# Nanobody mutants against a Rhodococcus antitoxin-domain protein

The target is an antitoxin Xre/MbcA/ParS-like toxin-binding domain-containing protein from Rhodococcus.

Target sequence: MLYPNHPDADLRLKALREKVSLIRLPRGLNWEYPAFQFDIAARAVIPIAAYANVDLKAETDPWGALAWWETPIRIAGAQTPLELLARGQLTTRLVDILTAMRRQAM

Starting nanobody, numbered sequentially along the chain: QVQLVESGGGLVQPGGSLRLSCAASGSDFRYNSMGWYRQAPGKQRELVAHIVSAGNTTYADSVKGRFTISRDNAKNTVYLQMNSLKPEDTAVYYCNERDPFKLVVGGASPDSYTSWGQGTQVTVSS

All structures and binding outcomes here are computed by a model, and none comes from an experiment.

## 1. Position 33

Changing serine 33 to glutamate in CDR1 gives a mutant that scores far below the starting nanobody. Ser33 rests against Glu70, on a target helix, whereas the mutant cannot be placed reliably on the target. A longer, negative side chain may both crowd and repel Glu70.

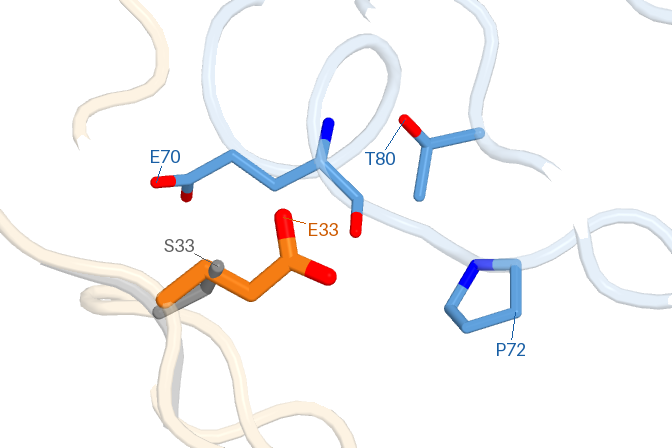
Serine 33 to glutamate, overlaid on the earlier pose near target Glu70, Pro72 and Thr80, with the old side chain gray, the new one orange and target residues blue. The close-ups each come from a single predicted structure, whose polar contacts are dashed; the description keeps to bonds found in a majority of the models.

## 2. Position 113

With tyrosine 113 to phenylalanine in CDR3, the nanobody is predicted to bind more tightly. Tyr113 only grazes the target's Thr80 and Leu82, while Phe113 settles against helical Leu82 and Glu83. Binder Arg98 also gains packing with Glu83, and Pro110 with target Arg87. Removing the hydroxyl probably lets the ring sit closer without burying a polar group. This mutant becomes the current lead.

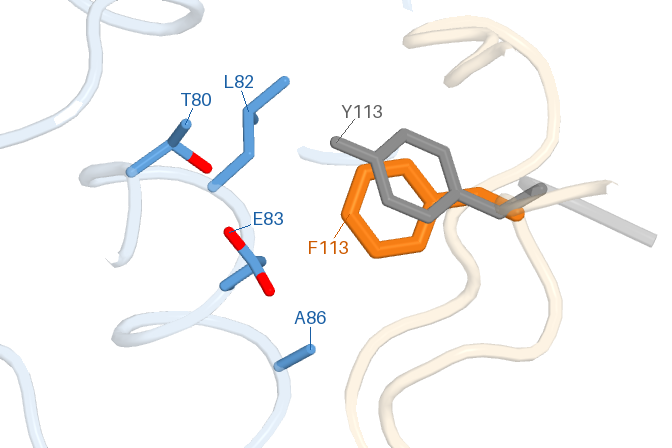
Tyrosine 113 to phenylalanine, with target Thr80, Leu82, Glu83 and Ala86.

## 3. Position 33

Serine 33 to arginine leaves the nanobody much less likely to bind than the current lead, by the model. The serine's contact with target Glu70 gives way to an uncertain pose, even though arginine could pair with that acid. Since both charges fare badly here, limited room is the likelier explanation. Ser33 stays.

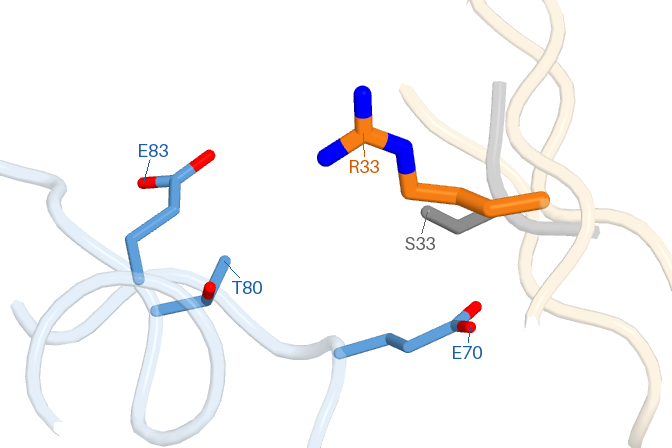
Serine 33 to arginine, with target Glu70, Thr80 and Glu83.

## 4. Position 54

The mutant carrying alanine 54 to serine in CDR2 scores about level with the current lead. Either side chain only brushes the target's Trp63 and Ala67, so the added hydroxyl seems to find no useful partner. The change is not kept.

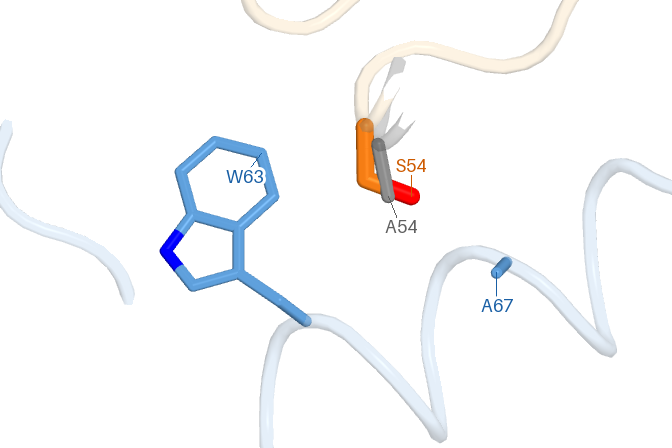
Alanine 54 to serine, with target Trp63 and Ala67.

## 5. Position 31

Tyrosine 31 to leucine in CDR1 is predicted to bind more weakly than the current lead. Tyr31 spans the target's strand residues Leu25 and Arg27 and helical Trp63, and hydrogen-bonds to the backbone of Pro26. Leucine keeps only Trp63, apparently lacking both the reach and the polar tip to engage the strand. Tyr31 stays.

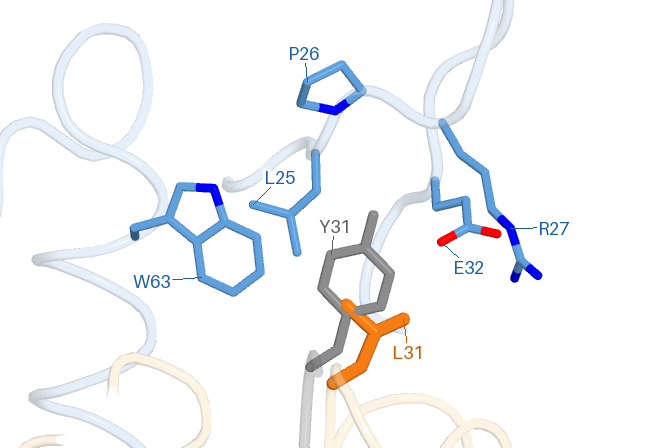
Tyrosine 31 to leucine, with target Leu25, Pro26, Arg27 and Trp63.

## 6. Position 103

Leucine 103 to alanine in CDR3 leaves predicted binding essentially unchanged. Leu103 lies against the target's Phe36, Leu82 and Ala86 and shares a backbone hydrogen bond with Phe36. Ala103 only skims Ala35, Phe36 and Ile40, and binder Val105 loses target Leu85.

The loop appears to compensate. Its Pro100 takes over the backbone bond to Phe36, Ala108 makes one to Ala86, and Pro110 meets Glu83. The current lead is retained.

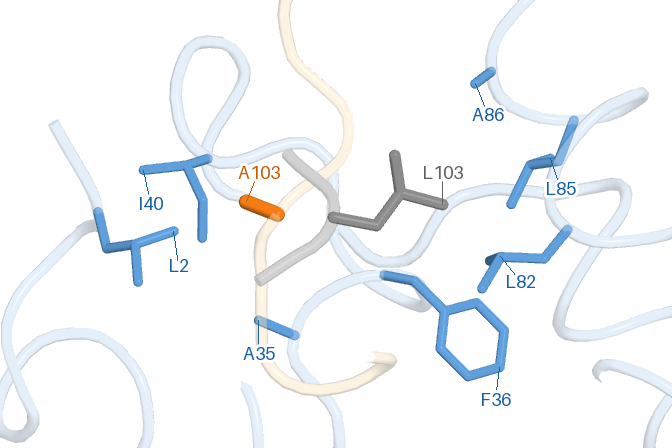
Leucine 103 to alanine, with target Ala35, Phe36, Ile40, Leu82 and Ala86.

## 7. Positions 31 and 52

Together, tyrosine 31 to asparagine and valine 52 to threonine score far below the current lead. Tyr31 normally bridges the target's Leu25 to Arg27 strand and Trp63, while Val52 in CDR2 covers Ala67, Glu70 and Thr71. The model finds no dependable pose for the mutant. Both changes trade nonpolar surface for polar groups, which may weaken packing, but their effects cannot be separated. Neither is kept.

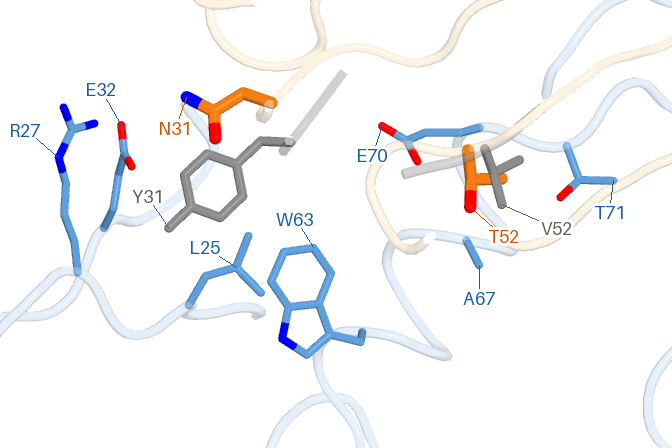
Tyrosine 31 to asparagine and valine 52 to threonine, with target Leu25, Arg27, Trp63, Ala67, Glu70 and Thr71.

## 8. Position 31

By the model, tyrosine 31 to tryptophan makes binding less likely. Trp31 still covers the target's Leu25, Arg27 and Trp63 and also leans on Pro26, but the hydrogen bond to the Pro26 backbone disappears. Leucine lacks that bond too, suggesting that the tyrosine hydroxyl supplies something bulk cannot. The current lead keeps Tyr31.

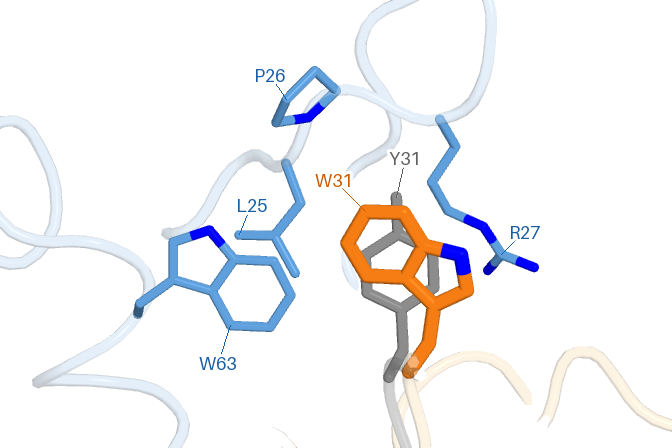
Tyrosine 31 to tryptophan, with target Leu25, Pro26, Arg27 and Trp63.

## 9. Positions 58 and 113

Combining threonine 58 to asparagine with phenylalanine 113 to tyrosine gives much weaker predicted binding. In CDR2, Asn58 touches the target's loop residue Pro72 as threonine does, while Tyr113 slips from Leu82 and Glu83 to glancing contact with Thr80 and Leu82. Binder Leu47 loses Ala78 and Arg98 loses its packing with Glu83, though Ser53 gains Trp63.

Undoing the change from mutant 2 probably explains part of the drop, and Asn58 may add to it. Both changes are discarded.

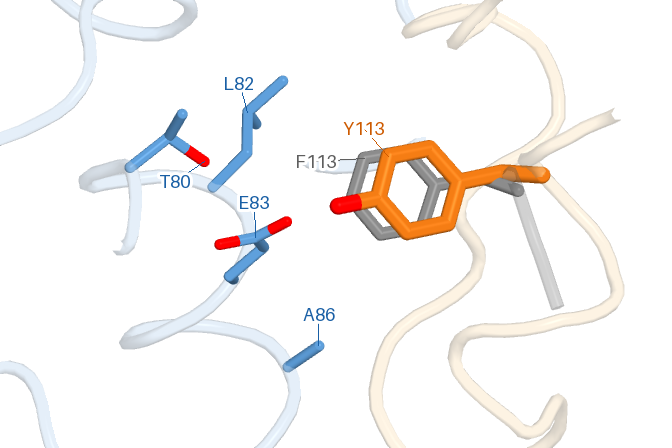
Phenylalanine 113 to tyrosine, with target Thr80, Leu82, Glu83 and Ala86.

## 10. Position 53

Serine 53 to leucine in CDR2 scores well below the current lead, a large drop. Ser53 hydrogen-bonds to target Glu70 through both backbone and side chain, whereas leucine gives up these bonds and lies against Trp63. Binder Tyr31 loses its packing with Arg27, and Val52 with Thr71. A new bond from binder His50 to the Glu70 backbone seemingly cannot replace the serine's hold on the acid. Ser53 stays.

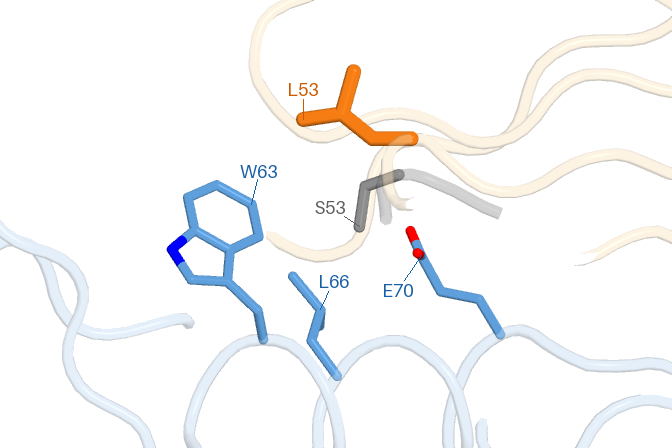
Serine 53 to leucine, with target Trp63, Leu66 and Glu70.

## 11. Positions 30 and 103

A mutant with arginine 30 to isoleucine and leucine 103 to glycine is predicted to bind more tightly. Position 30 in CDR1 is peripheral: arginine brushes the target's Arg27, Gly28 and Trp63, and isoleucine only Trp63. Gly103 gives up the leucine's contacts with Phe36, Leu82 and Ala86 and just grazes Ala35, while binder Val105 loses Leu85.

In exchange, binder Pro100 and Lys102 form backbone hydrogen bonds with Phe36, and Val104 moves against it. Glycine may free the loop to fit this way, and removing a positive charge near Arg27 may also help, but neither change is tested alone. Both enter the current lead.

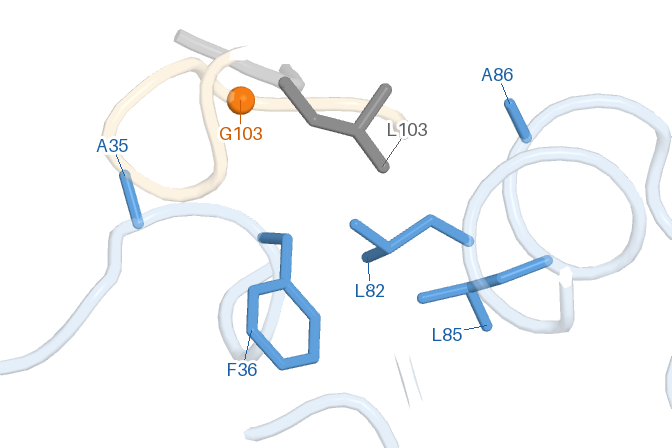
Leucine 103 to glycine, with target Ala35, Phe36, Leu82, Leu85 and Ala86.

## 12. Position 53

After serine 53 to glutamate, binding is far less likely, by the model. Glu53 lies against the target's Trp63 and Leu66 and puts a negative charge beside Glu70, the serine's former hydrogen-bond partner. Binder Val52 loses Thr71, Arg98 its packing with Glu83, and Pro100 its backbone bond to Phe36. Repulsion may contribute, but neutral leucine also does badly, pointing to the lost bonds and extra bulk. The change is dropped.

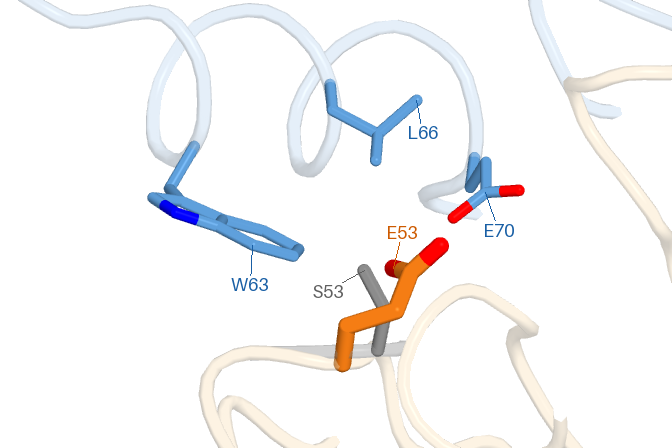
Serine 53 to glutamate, with target Trp63, Leu66 and Glu70.

## 13. Position 101

Phenylalanine 101 to serine in CDR3 is predicted to bind much more weakly. Phe101 nestles among the target's strand residues Leu25, Arg27 and Glu32 and loop residues Tyr33 and Pro34. Serine makes only faint contact with Asn5, His6 and Ala35, and binder Thr58 loses Pro72. The small polar side chain probably leaves the ring's site unfilled. The current lead keeps Phe101.

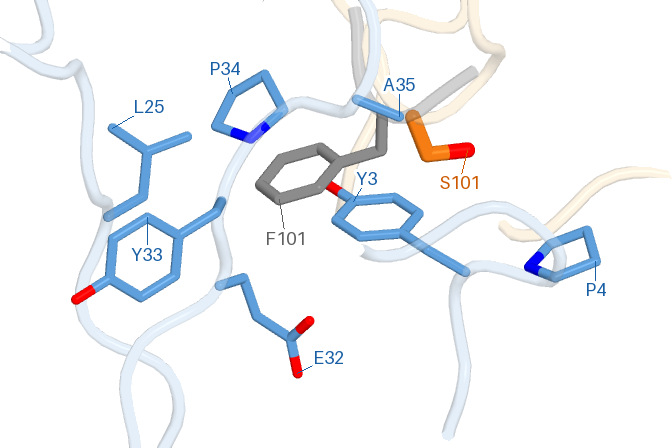
Phenylalanine 101 to serine, with target Leu25, Glu32, Tyr33, Pro34 and Ala35.

## 14. Positions 58 and 103

Threonine 58 to asparagine, paired with glycine 103 to leucine, scores below the current lead. Asn58 holds target Pro72 more loosely than threonine does. Leu103 recovers its backbone bond to Phe36 and its packing with Phe36, Leu82 and Ala86, and binder Val105 regains Leu85.

However, binder Pro100 loses its backbone bonds to Ala35 and Phe36, and Lys102 its bond to Phe36. The glycine arrangement may suit the target better, though Asn58 could also account for the decline. Neither change is kept.

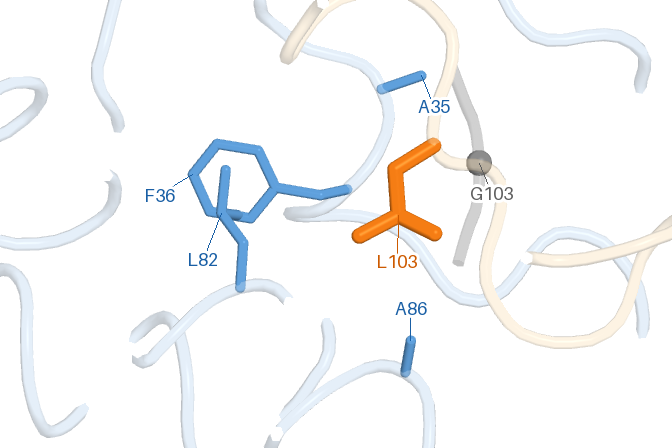
Glycine 103 to leucine, with target Ala35, Phe36, Leu82 and Ala86.

## 15. Position 107

With glycine 107 to serine in CDR3, the nanobody is more likely to bind, by the model. Gly107 has no lasting target contact, and serine only brushes Ile40. Its neighbors gain more: Val105 and Gly106 form backbone hydrogen bonds with the target's helical Ile40 and Ala41, respectively, although Pro110 loses Arg87. Serine is less flexible than glycine and may steady the loop in this shape. This mutant becomes the current lead.

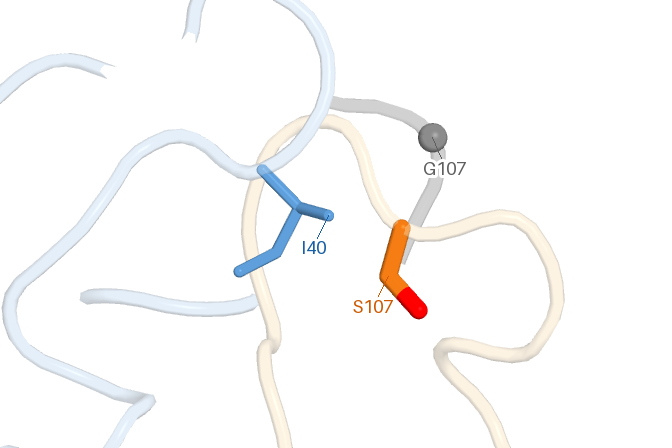
Glycine 107 to serine near target Ile40, with the old binder overlaid on the new pose.

## 16. Position 101

Phenylalanine 101 to histidine scores far below the current lead. His101 keeps target Pro34 and hydrogen-bonds to Glu32, but loses the packing with Leu25, Arg27 and Tyr33. Binder Asp28 ends up near the like-charged Glu32, Thr58 leaves Pro72, and the backbone bonds to Ile40 and Ala41 vanish, while His50 gains a bond to the Glu70 backbone. As with serine, a smaller, more polar side chain seems a poor substitute for the phenyl ring. Phe101 stays.

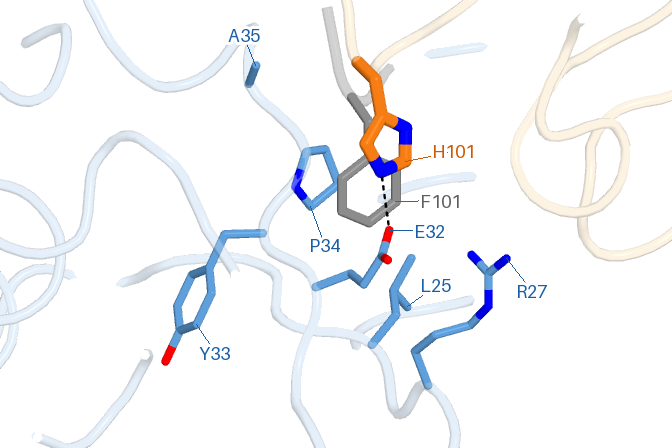
Phenylalanine 101 to histidine, with target Leu25, Arg27, Glu32, Tyr33 and Pro34.

## The final design and what the target wants

Mutant 15 is the best overall, with a confidently modelled interface and much tighter predicted binding than the start. It carries arginine 30 to isoleucine, leucine 103 to glycine, glycine 107 to serine and tyrosine 113 to phenylalanine.

Final sequence: QVQLVESGGGLVQPGGSLRLSCAASGSDFIYNSMGWYRQAPGKQRELVAHIVSAGNTTYADSVKGRFTISRDNAKNTVYLQMNSLKPEDTAVYYCNERDPFKGVVGSASPDSFTSWGQGTQVTVSS

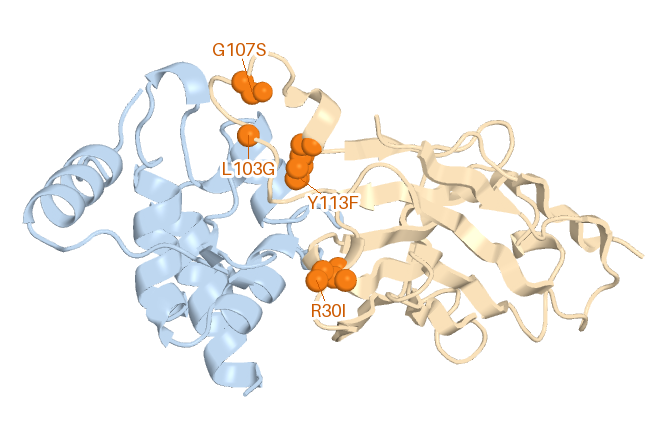
The final complex, with the target pale blue, the binder pale orange and side chains that differ from the start as orange spheres.

The predictions favor specific aromatic side chains on the binder: Phe101 between the target's Leu25 and Pro34, Tyr31 bonding to the Pro26 backbone, and Phe113 against Leu82 and Glu83. Around target Glu70, they favor small serines at binder positions 33 and 53. Binder Asp28 and Arg98 form salt bridges with Arg27 and Glu83, while Val52 and Thr58 cover the stretch from Ala67 to Pro72, though none of these is changed on its own.

In CDR3, the model favors a loop whose backbone bonds to the target's Ala35, Phe36, Ile40 and Ala41, as seen with Gly103 and Ser107. A large side chain at 103 appears dispensable. The predictions argue against bulky or charged residues at 33 and 53, smaller polar residues at 101, replacing Tyr31, and restoring the hydroxyl at 113.